User: The target is ring-hydroxylating dioxygenase subunit beta, from Pseudomonadota.

Target sequence: MNMSNVTERITVAQARQLIADYTYTIDDGVLSDWPTYFTEPCIYRITTRQNEEMIMPLSIMLCDNQAMLYDRVEAIEKANIFEPHYYRHVLSDSKVLEMDDESVHMETGFTCVRTMLDGRVTLFATGRYSDHIVLEKGRCLFRSRKVVLDSSKVDTLIAIPL

Starting minibinder: MTRRELLEALADEALDLAEEYGGEAEIVLEPNAPVADPDGYSVSARRDSSGRPLVFIYLDVEAPDPITVEEFQEELAEVRRARR

This is the structural model for those sequences.
Amino acid sequence: MNMSNVTERITVAQARQLIADYTYTIDDGVLSDWPTYFTEPCIYRITTRQNEEMIMPLSIMLCDNQAMLYDRVEAIEKANIFEPHYYRHVLSDSKVLEMDDESVHMETGFTCVRTMLDGRVTLFATGRYSDHIVLEKGRCLFRSRKVVLDSSKVDTLIAIPL
Amino acid sequence: MTRRELLEALADEALDLAEEYGGEAEIVLEPNAPVADPDGYSVSARRDSSGRPLVFIYLDVEAPDPITVEEFQEELAEVRRARR
């Protein structure tokens, strides 16, 4: 059905579905789909709680357009410099911070377990997402996703996006 | 290159590039990038669409004891103090 004459507004349910779909895509290792969850322009950033207050901020991963997201996927596929593994995310309920008809800002806590191919299972990271989600042509997409890790003792070796 | 030497080199180069861009920059660590440099890293800088300077550090590391974010942050602070 053509909805061009009806003003569509974003719903929290749609935004939560985006977060869930993204999370399963990452956890299932379908990284070729990762960039498709974002708008153009977009921002994806990983940082730490401590870095949020520093004069010279530090990010562990920063993509500020879709081309950079695709470049990250290509680097992962071609770089043989990390031990193969997969993630399992456990998310908290998302908290709505601000909302209008076209966008929502949400925060979601997470715990990420990492399983290596040899079967080792470790608690890899905890943190929260700070998300700016918009409705584009009936689909929710991230305008931005900021991953804020709780620990600054994290290794600088993060290959697969969180 | 030793772990300590790498840490010092990254901090020095990041600050040098940030100063070339006239002030505050965001430092971006990009691990698992293919790096041809025998030292196992490369550094570059650009501005984002809003003019904000970004300093990218590309790391090709299989180090058994990799640098943590906390260690790098402390080294940046120390180098910055030493330059003043």

Every structure and binding outcome here comes from computation, not from experiment.

What does L54H+Q73I do to the starting design?

Model: Predicted affinity falls. Binder Leu54 originally rests against target Leu62, while Gln73, in the binder's second helix, hydrogen-bonds to target Asn51 and touches Leu58. Histidine is more polar than leucine, and isoleucine cannot make that hydrogen bond. Either could matter, but the mutant has no reliable docked structure to inspect. The starting design remains the running best.

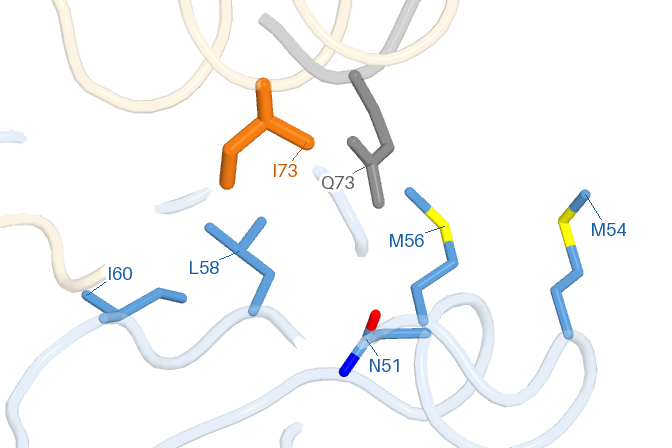
Q73I near target Asn51, Leu58 and Ile60, with the old side chain gray, the new one orange and target residues blue. Here and below, any dashes link polar atoms that lie close in one sampled model; some don't hold up in repeat predictions, and the text doesn't count them.

User: What about R46G?

Model: It lowers predicted affinity and is dropped. Arg46, on the binder's second strand, forms a salt bridge with target Asp64, and with glycine the binding arrangement becomes uncertain. Glycine removes the charge but also tends to destabilize strands, so the salt bridge need not be the explanation.

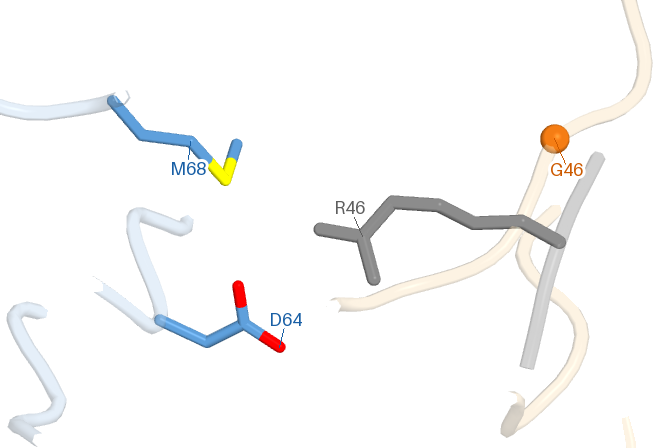
R46G with target Asp64 and Met68.

User: And L15M+A25L?

Model: Here too, predicted affinity falls. Leu15 in the binder's first helix leans on target Met56, and Ala25, in a loop, grazes Met56 and Pro57. A larger residue at 25 might crowd that spot, but the mutant cannot be placed with confidence and the two changes cannot be separated. Neither is kept.

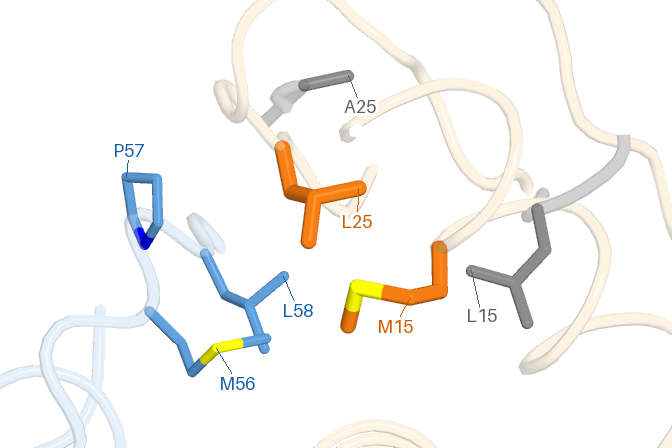
L15M and A25L beside target Met56, Pro57 and Leu58.

User: How does R46T+E70Y fare?

Model: Predicted affinity is about level, so the running best stays. Binder Thr46 gives up the salt bridge to target Asp64, though binder Ser49 now bonds to that residue through its backbone. Tyr70 lies against target Ser152 and Lys153 as Glu70 does, without the backbone hydrogen bond to Ser152. The salt bridge looks dispensable here, perhaps because strands accommodate threonine better than glycine.

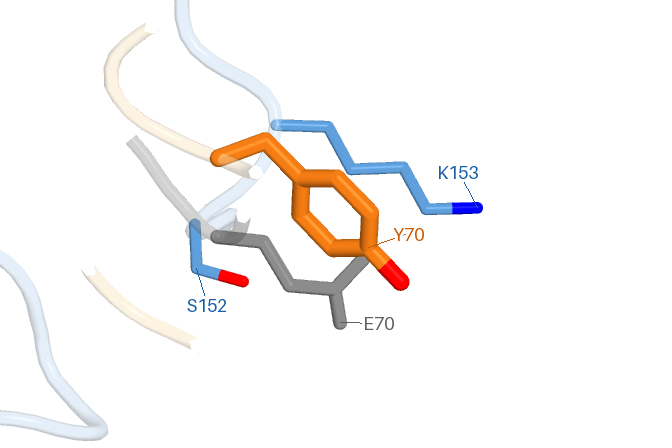
E70Y next to target Ser152 and Lys153.

User: What happens with V61P?

Model: There is little change in predicted affinity, and the proline is not adopted. This binder loop position trades valine's contact with target Leu157 for a faint one with Ile81. Elsewhere, binder Pro31 shifts from target Thr156 to Ile60, and backbone hydrogen bonds come and go. The gains and losses may simply balance.

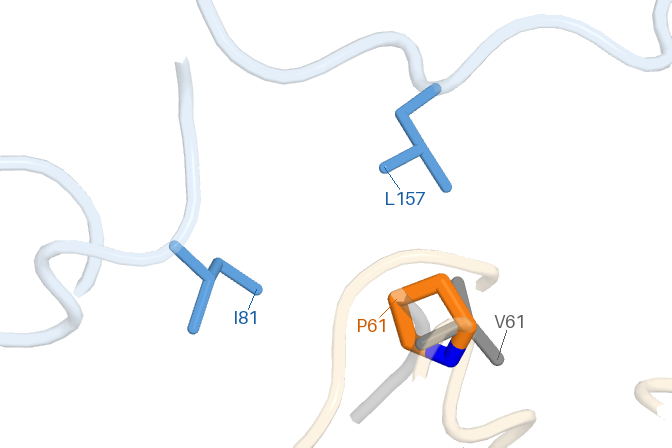
V61P with target Ile81 and Leu157.

User: What does L29K+E70D do?

Model: Predicted affinity falls sharply, and no dependable complex emerges. Leu29, on the binder's first strand, pairs its backbone with target Ser59 and sets its side chain against Leu58 and Thr156. Lysine would bring a charge into largely nonpolar surroundings, a plausible cause, although the shorter Asp70 could also disturb contact with target Ser152 and Lys153. Both are discarded.

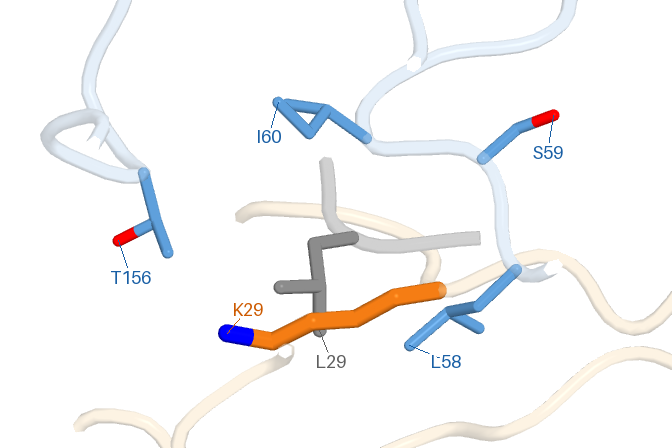
L29K among target Leu58, Ser59, Ile60 and Thr156.

User: And N32P+E62D?

Model: Predicted affinity holds roughly steady. Binder Pro32 settles against target Thr156 and Leu157, where Asn32 only brushes Leu157 and Ile158. However, the shortened binder Asp62 no longer reaches target Ile81, and binder Pro31 and Val61 lose packing. Contact seems to be redistributed, and the starting design stays the running best.

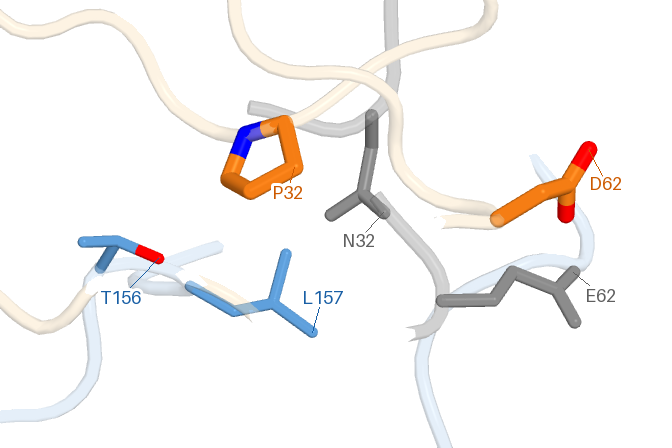
N32P and E62D with target Thr156 and Leu157, the old binder laid onto the new pose.

User: What comes of A25G+L76F?

Model: Predicted affinity rises, making this the running best. Leu76, in the binder's second helix, has no lasting target contact, whereas the larger Phe76 reaches target Leu58. Gly25 just skims target Pro57, and binder Asn32 gains hydrogen bonds to the backbone of target Thr156 and Ile158. An aromatic ring covering a nonpolar patch is an appealing explanation, but glycine may contribute too.

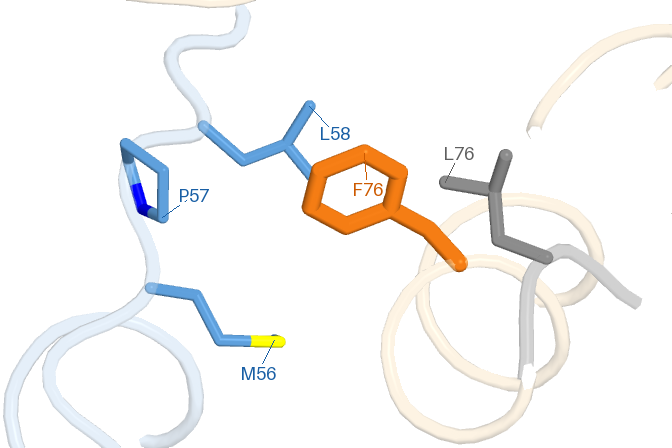
L76F beside target Met56, Pro57 and Leu58.

User: What does E75A do on top of that?

Model: It raises predicted affinity and is carried forward. Neither glutamate nor alanine at this position in the binder's second helix touches the target consistently, so direct contacts do not explain the gain. Alanine favors helices and might steady this one, whose Gln73 now also presses against target Asn51.

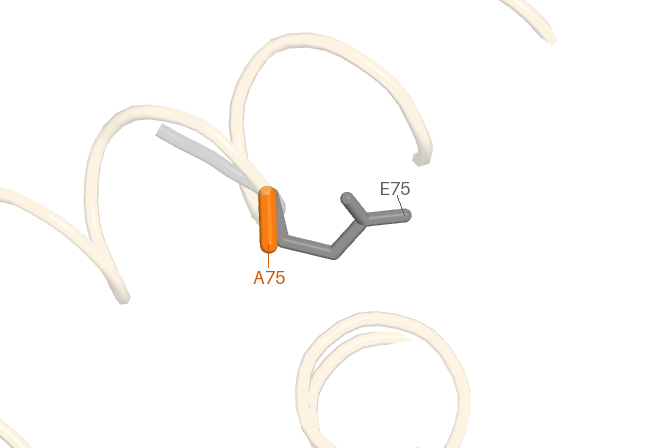
E75A, with no target residue close enough to be drawn.

User: How about P31I+F56Y?

Model: Again predicted affinity rises, and both changes join the running best. Binder Pro31 sits against target Thr156 and Leu157, while Ile31 only lightly touches those and Val154 and Ile158. Binder Tyr56 has less contact with target Met68 than Phe56 has. Binder Ala77 gains target Met54, and the Arg46 salt bridge disappears. The contacts offer no clear reason, though isoleucine may suit the first strand better than proline.

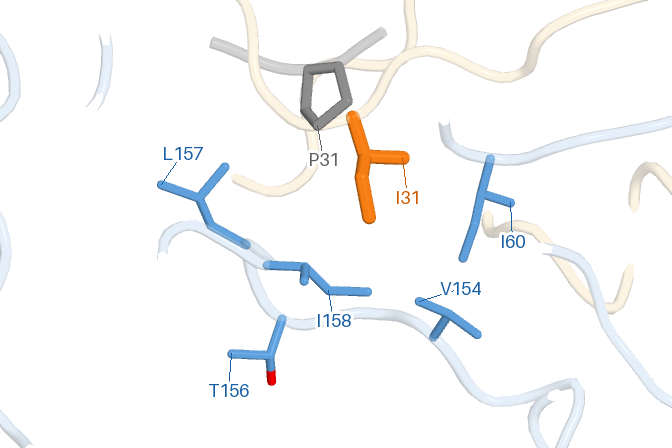
P31I near target Val154, Thr156, Leu157 and Ile158.

User: What is the effect of L29G+V69T?

Model: A large fall in predicted affinity rules the pair out. Binder Gly29 keeps the backbone pairing with target Ser59 but loses leucine's current contact with Ile60. In the binder's second helix, Val69 nestles against target Ile60 and Val154, whereas the more polar Thr69 makes only glancing contacts. Binder Gln73 also loses its bonds to target Gln50 and Ser152. Stripping nonpolar cover from Ile60 on two sides is a likely cause.

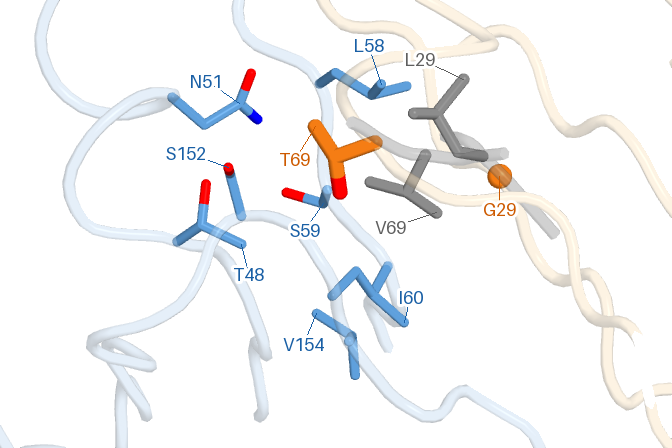
L29G and V69T around target Leu58, Ser59, Ile60 and Val154.

User: And L29S alone?

Model: Predicted affinity falls steeply, so the running best keeps its leucine. Binder Ser29 still pairs with the backbone of target Ser59 but no longer packs against Ile60. The salt bridge from binder Arg46 returns without rescuing the mutant. This isolates position 29 and suggests, in keeping with the lysine and glycine mutants, that it needs a sizeable hydrophobic side chain.

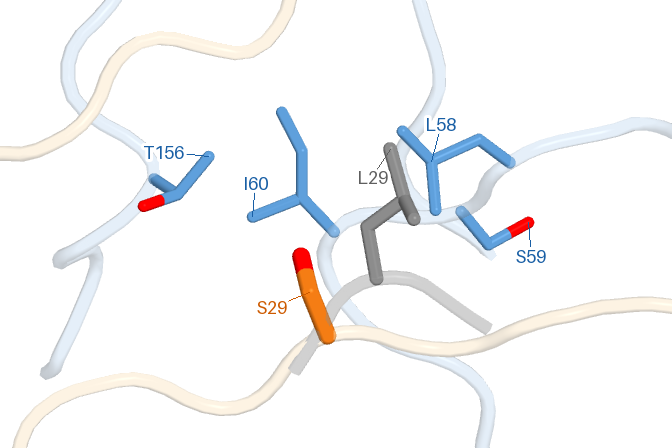
L29S with target Leu58, Ser59, Ile60 and Thr156.

User: What does L29M+N32Q give?

Model: A rise in predicted affinity, and a new running best. Binder Met29 preserves the pairing with target Ser59 and lies against Leu58 instead of Ile60. Gln32 loses asparagine's hydrogen bond to the backbone of target Ile158 and only grazes Leu157. Binder Val28, Ile31 and Gln73 gain packing on target Met61, Val154 and Leu58, respectively. Flexible, hydrophobic methionine may let the surfaces fit more closely, though its share of the gain is unknown.

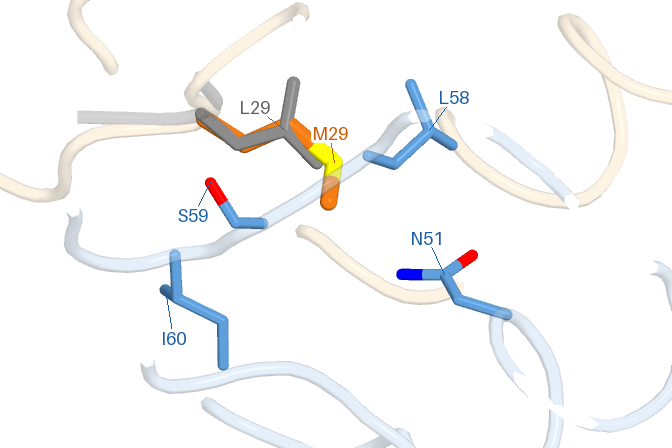
L29M among target Asn51, Leu58, Ser59 and Ile60.

User: What about A33G?

Model: Predicted affinity falls, and alanine stays. In a binder loop, Ala33 makes marginal contact with target Ile81, and glycine makes none that persists. So small a loss hardly explains the result, and extra flexibility just after the first strand may be responsible.

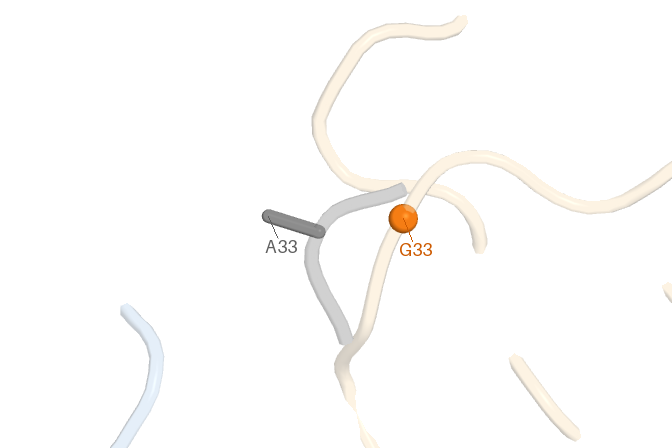
A33G, with no target residue near enough to show.

User: How does I27T turn out?

Model: The fall in predicted affinity is large, and the change is rejected. Like Ile27, binder Thr27 pairs with the backbone of target Pro57 and Ser59 and touches Leu58. Elsewhere, binder Phe76 loses target Met56, and Glu70 loses its backbone bond to target Ser152. A smaller side chain bearing a hydroxyl probably fills this hydrophobic site poorly, even with its own contacts retained.

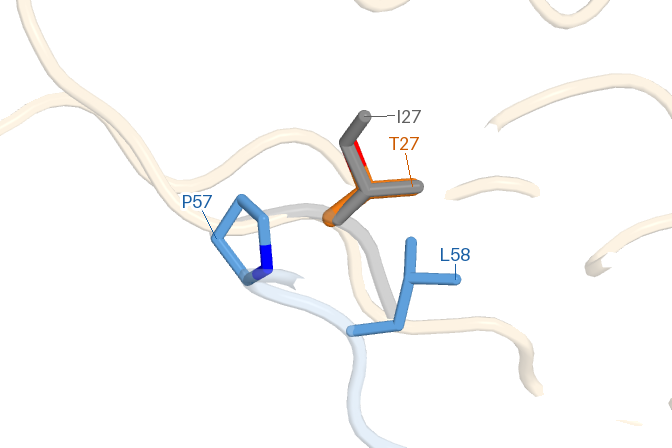
I27T against target Pro57 and Leu58.

User: And V28L+R46M?

Model: Predicted affinity falls heavily, leaving the running best unchanged. Binder Leu28 keeps valine's contacts with target Met61 and Leu62 and adds Ser59, but binder Leu54 loses its contact with Leu62. By now Arg46 only brushes target Met68, and Met46 has no stable partner. Leucine may crowd the strand pairing and displace its neighbor, though an effect of methionine cannot be excluded.

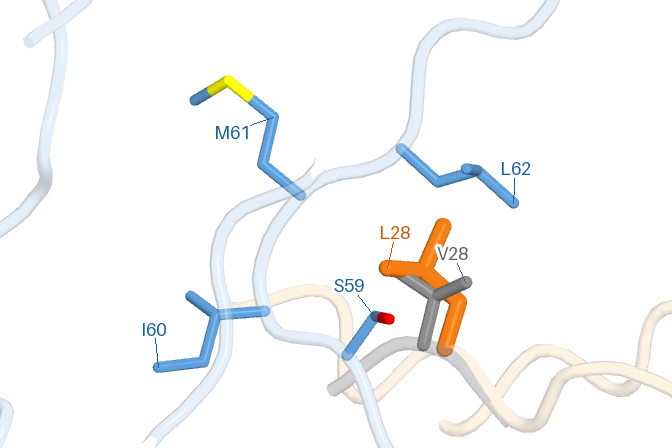
V28L beside target Ser59, Ile60, Met61 and Leu62.

User: Which design is best overall?

Model: The one carrying A25G+L29M+P31I+N32Q+F56Y+E75A+L76F. Its predicted affinity is far above that of the start, and its interface is modelled with confidence.

Final sequence: MTRRELLEALADEALDLAEEYGGEGEIVMEIQAPVADPDGYSVSARRDSSGRPLVYIYLDVEAPDPITVEEFQEAFAEVRRARR

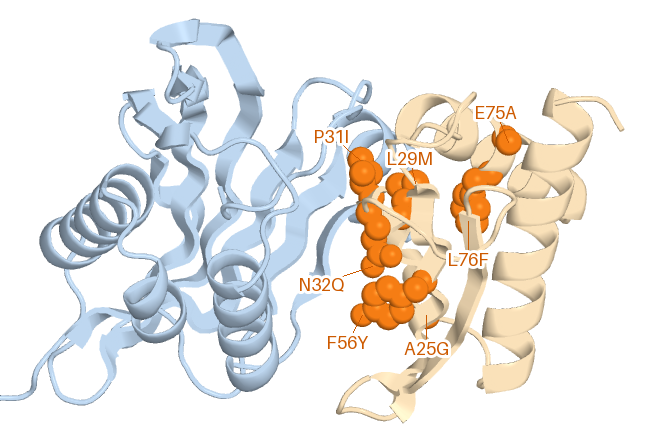
The whole final complex, with the target pale blue, the binder pale orange and side chains that differ from the start as orange spheres.

User: What does this target want from a binder?

Model: The predictions favor a strand that pairs with the backbone of target Pro57 and Ser59 while covering the nearby nonpolar residues. On the binder, that means isoleucine at 27 and methionine or leucine at 29, facing target Leu58 and Ile60. Compact Val28 meets target Met61 and Leu62, with binder Leu54 alongside, and Ile31 meets target Val154 and Leu157. Binder Glu26 and Glu30 flank this core with salt bridges to target Arg45 and Arg72, though neither is changed in any mutant.

The binder's second helix supplies the rest. Val69 covers target Ile60 and Val154, Glu70 engages Ser152 and Lys153, and Gln73 hydrogen-bonds to Thr48, Gln50, Asn51 and Ser152. Binder Phe76, Ala77 and Arg80 extend over the target stretch from Met54 to Leu58, and alanine is preferred to glutamate at 75.

Above all, the predictions disfavor small or polar side chains at binder positions 27 and 29. Glycine at 33 or 46 is also unfavorable, although the Arg46 salt bridge itself appears optional. The evidence against a charge at 29, leucine at 28, threonine at 69 and isoleucine at 73 is less certain, because each comes with a second change.